The target is an EVE domain-containing protein from Natranaerobius thermophilus.

Target sequence: MYYIFIVNDYMLGDQVIPGKEIVDKLLNNNIWLFHSGTPNLKKIKPKDEAIIYIAGKGNRFFYANIIVEDQIKEYSLNMDIDDKFLDMFYLSCPIQVINIWSKPVYIHDIKEKLNFITDKKNYGLFFRQSTKIINKEDYHKIIEQGNNQN

Starting minibinder sequence: SKVKLTAEEQVKFGKNMVKYFAERGEEAAAEVAVYMMMQPPESEEDKERYRKTAERAKKEYEKDPKGFKLTKEEFDKSIKALEQRLQ

Predicted complex (target, then binder):
């Protein structure tokens, strides 16, 4: 299966934690985090692939791609992430990081090519969940663009 | 009247709401519960999604307060803080 994993900025009390900061920490530790209500939680399996999309004002780009290495469960974690964030996002899986694009793929540069974006004006509607299934064609269009730009 | 949640209050509310809906197989409501607590709305559609889930949570709390594992004071404070953000 092919996915998009979507991260936005997070609010914890009066603090805003940039979504890119969270993603960078996850990729550096070869892990992905989930909460108990994450869409597709029961469908995501080892060898599935995902593209990481960083949503929100000032971002809106595809940043990396990964392979899921093991089942999602409560692993013992030692990460430099706020304990209150980890209380919410307490499910995880190990990942293999394949690409991190220093020149990320901005949504405006690719949205006309993507079949899952059926409303190009209101493309944001298609990124309003934390995981999304996409077909192999759209997955590889994003990968090709990211690799060509880097 | 402005109501602000500490990070601890925010996570306690969000975590219990997510668990409540996820255990009942309501994955869409569970995910929106995370967003409405932890992400500012970026559009009017986001605000509407959050409002619908907050109204649903209030109805469910009335039916089963014990299921949320929150006191009424904790629940009401969190809902009020959320509704203020959605104005």
């Amino acid at each position: 299966m092919y996915y998009i994993f979507i991260v936005n900025d997070y609010m914890l009390g009066d603090q805003v934690i940039p979504g890119k900061e969270i993603v960078d920490k996850l990729l550096n530790n070869n892990i992905w985090l989930f909460h108990s209500g994450t869409p597709n939680l029961k469908k995501i399996k080892p060898k599935d692939e995902a593209i990481i999309y960083i949503a929100g004002k000032g971002n809106r780009f595809f940043y990396a791609n990964i392979i899921v290495e093991d089942q999602i469960k409560e692993y013992s974690l030692n990460m430099d992430i706020d304990d209150k964030f980890l209380d919410m996002f307490y499910l995880s899986c190990p990942i293999q990081v394949i690409n991190i694009w220093s020149k990320p793929v901005y949504i405006h540069d690719i949205k006309e090519k993507l079949n899952f974006i059926t409303d190009k004006k209101n493309y944001g509607l298609f990124f309003r969940q934390s995981t999304k299934i996409i077909n192999k064609e759209d997955y590889h269009k994003i990968i090709e663009q990211g690799n060509n730009q880097n | 009247s402005k109501v602000k949640l500490t990070a601890e209050e925010q996570v306690k509310f969000g975590k219990n709401m997510v668990k409540y809906f996820a255990e009942r197989g309501e994955e869409a409501a569970a995910e929106v519960a995370v967003y409405m607590m932890m992400q500012p709305p970026e559009s009017e559609e986001d605000k509407e999604r959050y409002r619908k889930t907050a109204e649903r949570a209030k109805k469910e709390y009335e039916k089963d307060p014990k299921g949320f594992k929150l006191t009424k004071e904790e629940f009401d404070k969190s809902i009020k803080a959320l509704e203020q953000r959605l104005q």

All structures, and all verdicts on whether a change helps binding, were computed rather than measured.

The first trial made K19P/P40A/E42D in the binder. K19 in helix 1 grazed target S36, while in a loop P40 rested against target M11 and E42 hydrogen-bonded to target N8 and the K57 backbone. Predicted binding was about unchanged, so the starting design remained the parent sequence. P19 had no steady contact, A40 still met M11, and D42 formed a salt bridge with target R60, perhaps offsetting the lost hydrogen bonds.

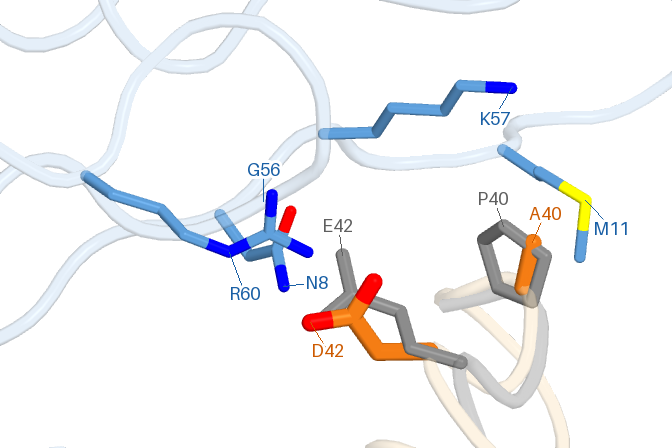
E42D and P40A near target N8, M11, K57 and R60, with old side chains gray, new ones orange and target residues blue. These views use one predicted model apiece and draw its polar contacts as dashes; some don't hold up in repeat predictions, and the text doesn't count them.

E31L replaced a helix 2 glutamate that lay against target H35, P39 and Q129 and hydrogen-bonded to both the side chain and backbone of S130. The variant ranked far worse and could not be placed on the target with confidence. Leucine cannot accept those hydrogen bonds, which probably helped anchor the helix.

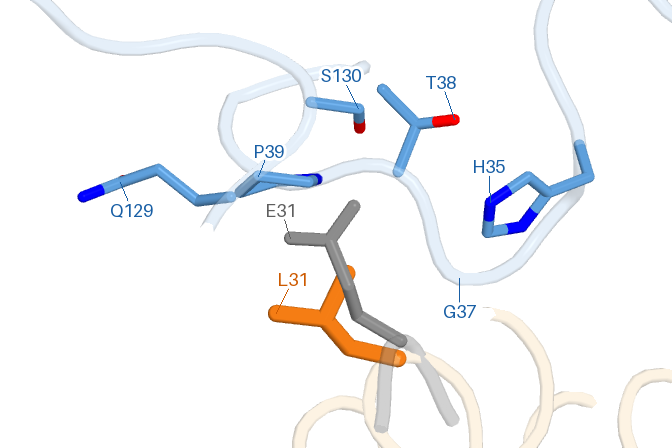
E31L with target H35, P39, Q129 and S130.

Next, P40E changed the loop proline beside target M11. Predicted binding was stronger, and this became the parent sequence. E40 still leaned on M11, so the contacts do not explain the gain.

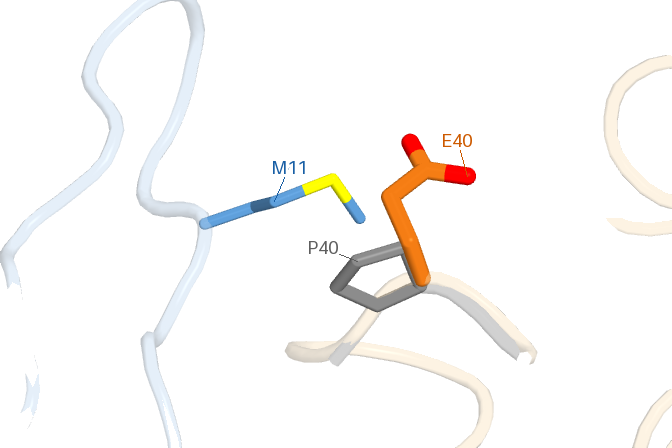
P40E beside target M11.

E31Y put an aromatic ring in place of the glutamate, which in this parent hydrogen-bonded to target H35 as well as S130. It scored far below the parent sequence. Y31 bonded to the backbone of Q129 and S130 but lost the bonds to the H35 and S130 side chains, and helix 1 lost contacts too. The site seems to suit a carboxylate better than a bulky ring.

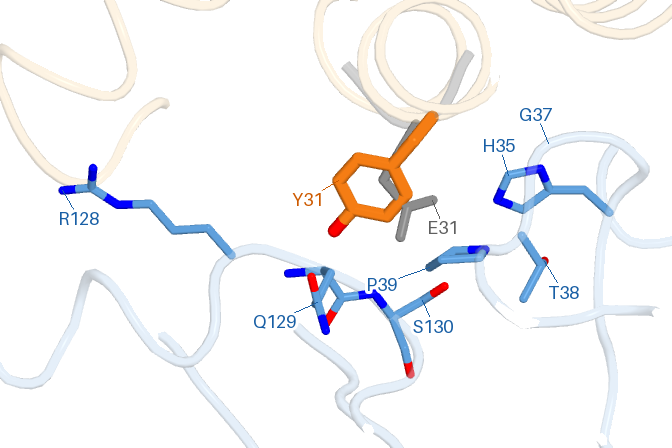
E31Y among target H35, P39, Q129 and S130.

In T6H/V18S/I79M, only V18 of helix 1 had a steady partner, target S36. The variant was expected to be a stronger binder and became the parent sequence. S18 hydrogen-bonded to S36 and the backbone of target G37, while H6 and M79 made no lasting contact. A small hydroxyl plausibly suits this polar loop, though no substitution was tested alone.

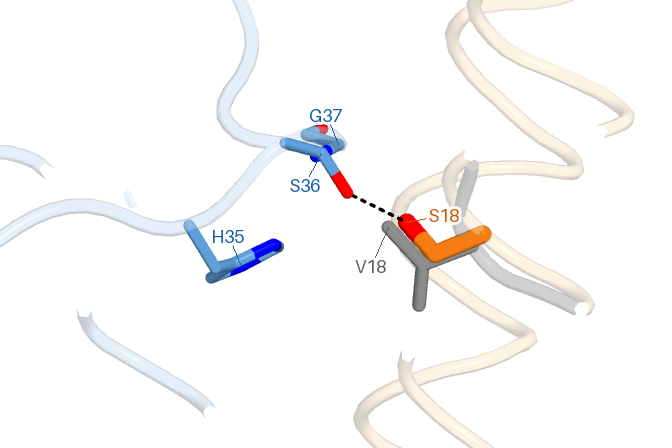
V18S near target H35, S36 and G37.

A29I enlarged a helix 2 residue that had no steady contact with the target. The design ranked worse. I29 made none either, so the contacts offer no explanation; a branched side chain may have disturbed the binder's own fold.

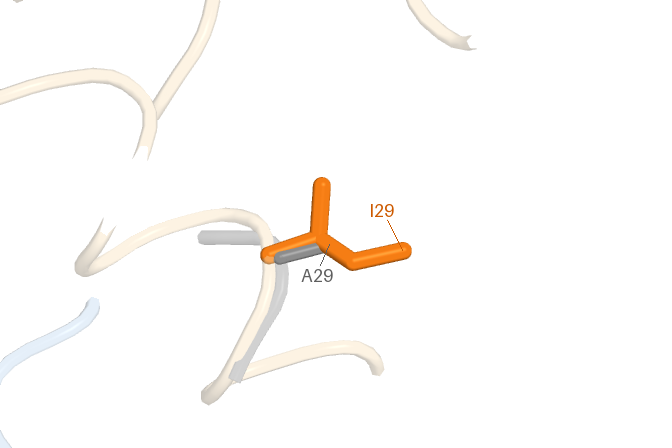
A29I, with no target residue close enough to be drawn.

V34Y altered the helix 2 valine nestled against target H35 and M88. Predicted binding was weaker. Y34 added contact with target F89 and a hydrogen bond to the M88 backbone, but binder A7 and V11 lost touch with target K84. The larger residue may have nudged helix 1 aside.

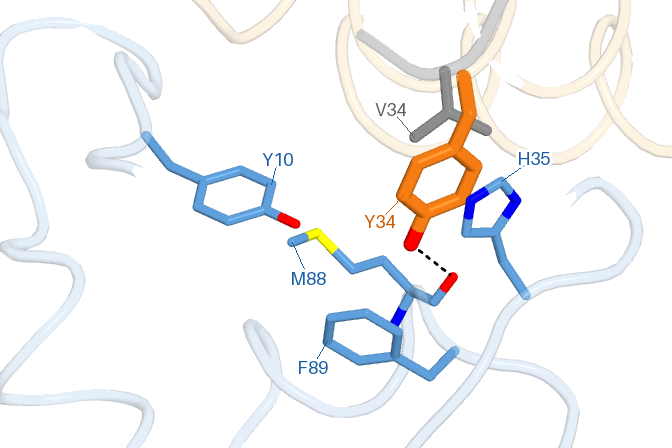
V34Y with target Y10, H35, M88 and F89.

E8Y/E42V removed two glutamates: E8 in helix 1, which lay against target K84, and E42, which hydrogen-bonded to target N8. The pair scored far below the parent sequence, with no reliable bound arrangement. Losing an acid near a lysine, the bond to N8, or both could be responsible.

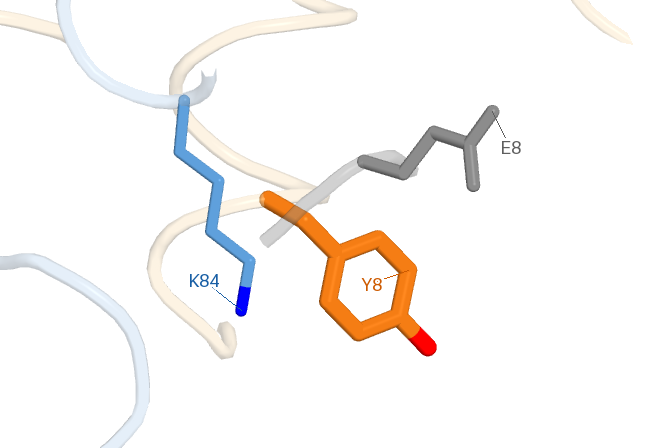
E8Y beside target K84.

L5A/E42P changed a loop leucine that only brushed target G13, along with the glutamate bonded to target N8. This variant ranked far worse, and its position on the target was uncertain. Like valine, proline lacks the acid that aspartate had preserved at position 42. That suggests the acid matters, although position 42 was never changed alone.

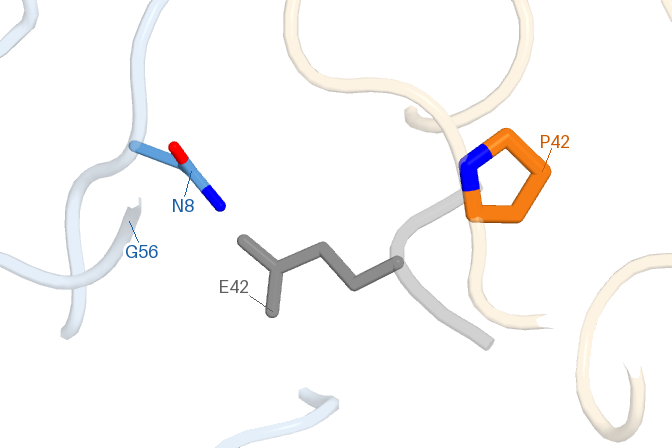
E42P near target N8 and G56, with the variant laid onto the parent's pose.

Q10L/E31S/V34N touched both interface helices. Q10 in helix 1 hydrogen-bonded to the backbone of target M11 and G13, E31 bonded to target S130, and V34 sat against target H35 and M88. The variant was expected to be a far weaker binder, and no trustworthy complex emerged. Any of the three could contribute: leucine lacks glutamine's amide, serine has less reach than glutamate, and asparagine makes a greasy contact polar.

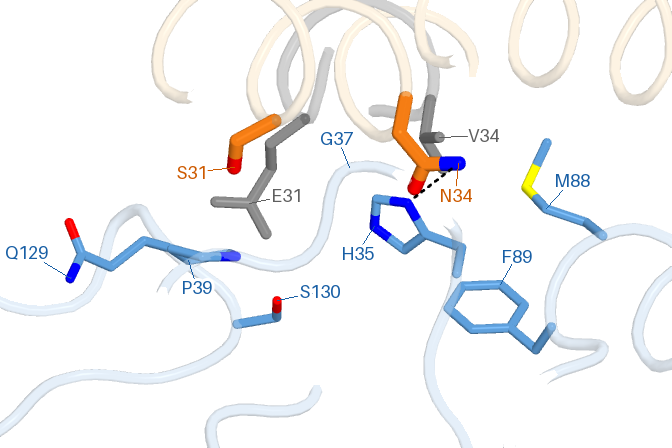
E31S and V34N near target H35, M88, F89 and S130.

M38E introduced a charge in helix 2, where the methionine touched target M88 and shared a backbone hydrogen bond with target M11. Predicted binding was far weaker. E38 kept the backbone bond and gained a hydrogen bond to target Y10, but lost the M88 contact. Placing a carboxylate among these largely nonpolar residues probably cost more than the new bond returned.

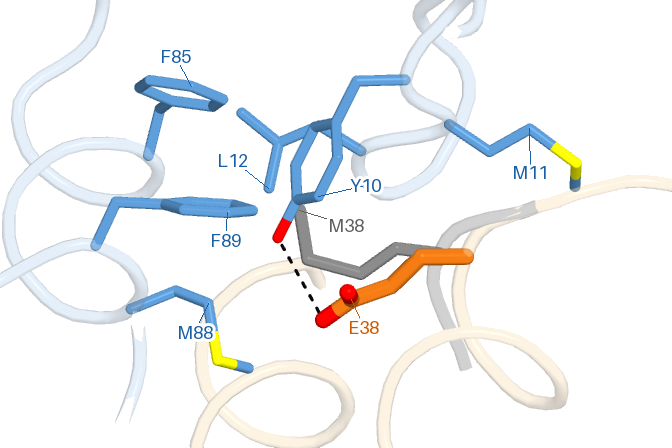
M38E among target Y10, M11, F85, M88 and F89.

A22G trimmed a helix 1 alanine that lightly touched target S36. It scored below the parent sequence. G22 made the same faint contact, so the interface gives no clear reason, though glycine can loosen a helix.

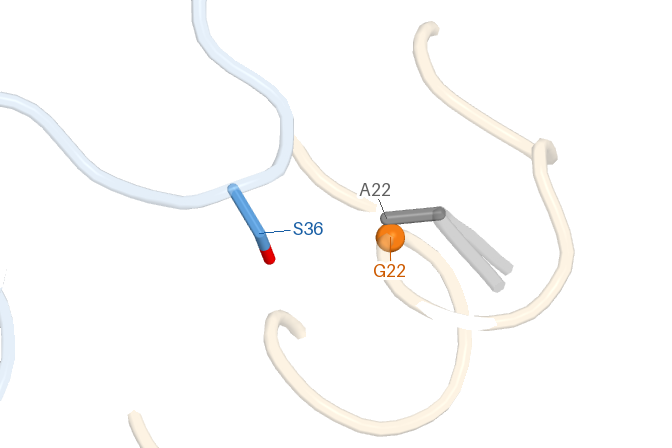
A22G beside target S36.

S18N/Q39F replaced the serine bonded to target S36 and G37, and a loop glutamine that skimmed target N8 through M11. The result ranked worse. N18 bonded to target H35 and Y90 instead, and F39 lay against target N8, D9 and Y10. Helix 1 lost contacts with target K84 and D87, suggesting that the new interactions shifted it unfavorably.

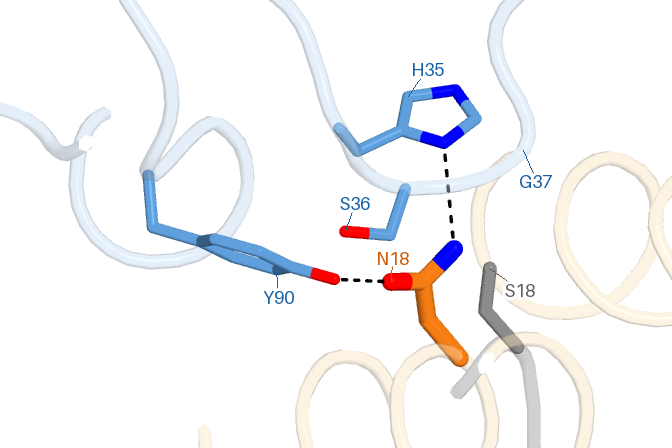
S18N with target H35, S36, G37 and Y90.

A7R/V34L enlarged A7 in helix 1, which rested on target L12 and K84, and V34, which met target H35 and M88. This was expected to be a weaker binder. R7 gained a salt bridge with target D82 and a hydrogen bond to target Q15, and L34 reached target F89, but binder S18 lost its hydrogen bonds. Added bulk may again have been paid for elsewhere.

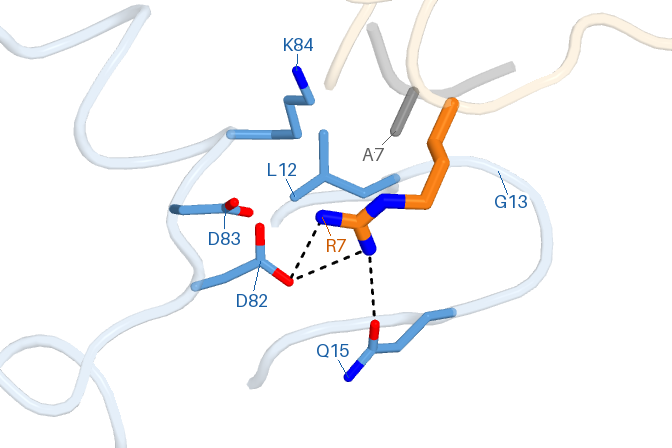
A7R near target L12, Q15, D82 and K84.

K15Y/A30G changed a helix 1 lysine that touched target Y90 and held target D87 by a salt bridge and a bond to its backbone, plus a helix 2 alanine grazing target G37. Predicted binding was weaker. Y15 lay against target M88 and Y90 without the D87 bonds, and G30 only brushed target H35. The lost charge pair is a plausible cause, but the glycine may share the blame.

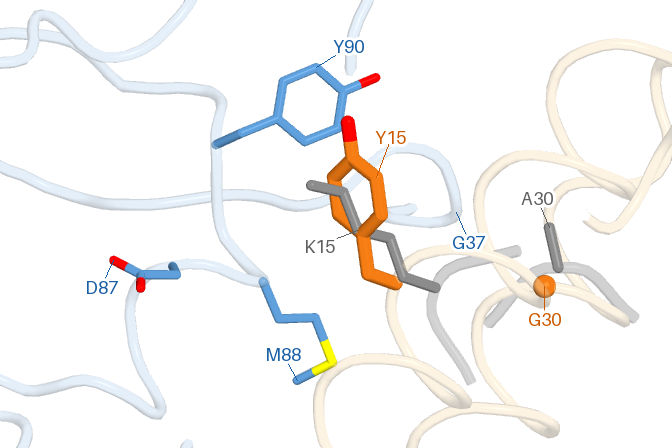
K15Y and A30G with target G37, D87, M88 and Y90.

N16G/Y35H changed N16 in helix 1, which had no steady partner, and Y35 in helix 2, which leaned on target S130. The variant scored above the parent sequence and took its place. G16 stayed out of contact, the binder's new H35 only skimmed target H35, R128 and S130, and binder M38 gained contact with target F85. A smaller ring may have let helix 2 settle, though neither substitution was isolated.

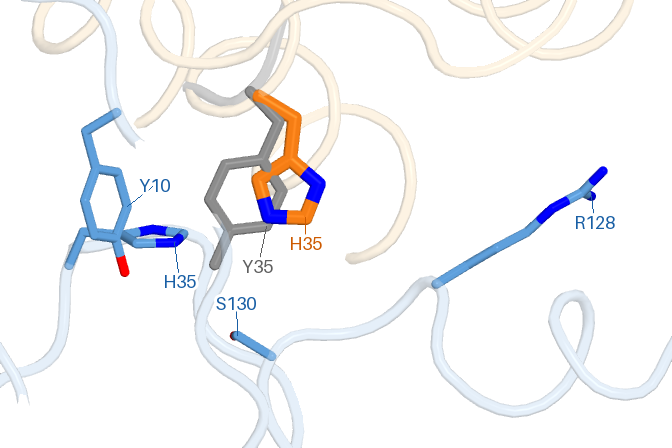
Y35H near target Y10, H35, R128 and S130.

E45Q neutralized a helix 3 glutamate that formed a salt bridge with target R128. It ranked about level with the parent sequence, which was kept. Q45 lost the bridge and merely brushed target L125. The pairing seems dispensable, perhaps because binder D46 also paired with R128 in the parent.

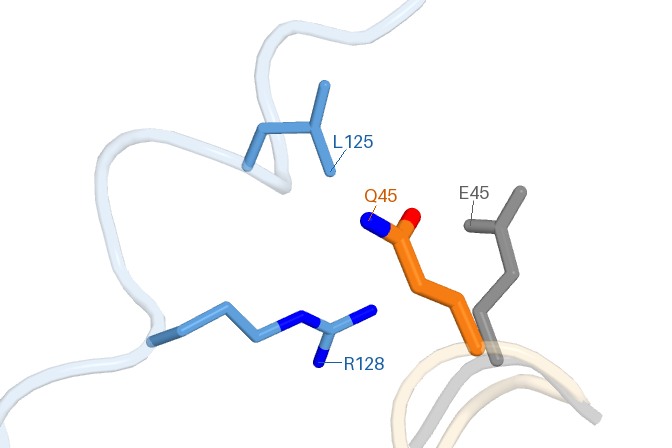
E45Q with target L125 and R128.

E31S/V34W shortened the glutamate bonded to target S130 and enlarged the valine against target H35 and M88. Predicted binding was far weaker. S31 lost the S130 bonds, and although W34 hydrogen-bonded to target Y10, helix 1 lost contacts with target K84 and its salt bridge to D87. Both substitutions probably hurt, given the earlier results at these positions.

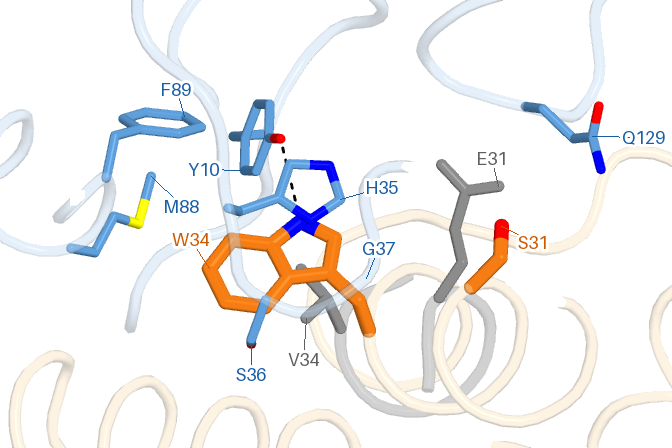
V34W and E31S near target Y10, H35, M88 and Q129.

A7Y/A30Y/H35Q replaced A7, against target L12 and K84, and two binder residues in light contact: A30 near target G37 and H35 near target R128 and S130. The design scored far below the parent sequence. Y7 kept the alanine's partners, Y30 hydrogen-bonded to target S36, and Q35 bonded to the R128 backbone. However, binder V11 and K15 lost contacts, so the added rings may have crowded helix 1 out of position.

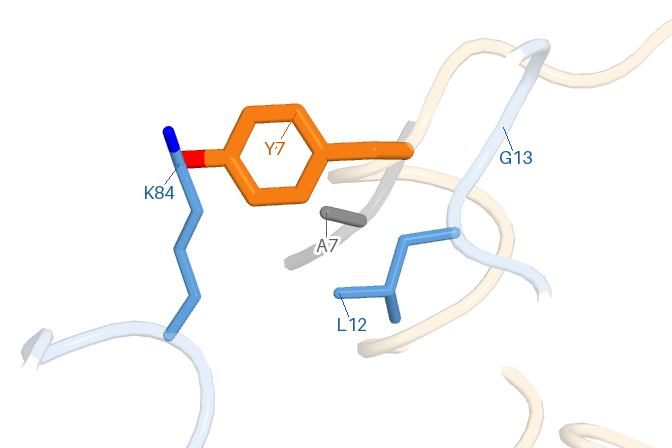
A7Y with target L12, G13 and K84.

The best design overall came from the N16G/Y35H trial and carried T6H/N16G/V18S/Y35H/P40E/I79M. It ranked far better than the start, with a confidently predicted interface.

Final sequence: SKVKLHAEEQVKFGKGMSKYFAERGEEAAAEVAVHMMMQEPESEEDKERYRKTAERAKKEYEKDPKGFKLTKEEFDKSMKALEQRLQ

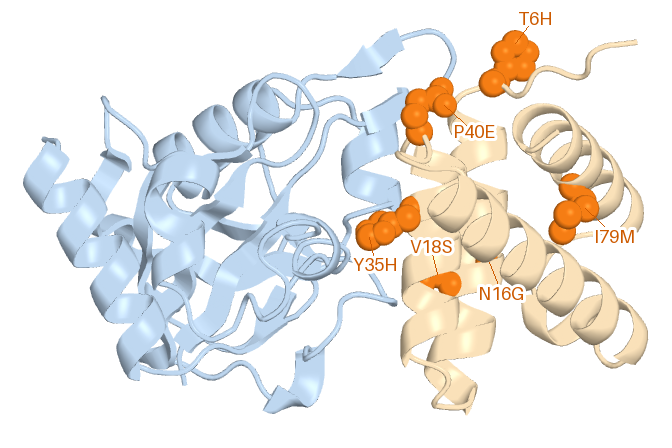
The final complex, with the target pale blue, the binder pale orange and side chains that differ from the start as orange spheres.

The predictions favor a binder that meets this target with two closely fitted helices. In helix 2, the clearest preferences are for glutamate at position 31, bonded to target S130, and an uncharged, greasy residue such as methionine at 38, against target F85 and M88. A compact valine suits 34, between target H35 and M88. In helix 1, the favored arrangement has a small A7 against target L12 and K84, E8 and V11 against K84, Q10 bonded to the backbone of target M11 and G13, K15 paired with target D87, and S18 bonded to target S36 and G37. Support for these helix 1 choices, and for histidine at binder position 35, comes only from combined substitutions or modelled contacts. In the binder's loop, glutamate was preferred to proline at 40, and an acid appears useful at 42.

The predictions argue against replacing the binder's E31, putting a charge at 38, or adding bulk at 29 or 34, and less certainly at 7 or 30. Glycine was unfavorable at 22 but acceptable at 16 alongside Y35H. Above all, new contacts did not guarantee stronger predicted binding, since larger side chains often gained them while helix 1 lost its own.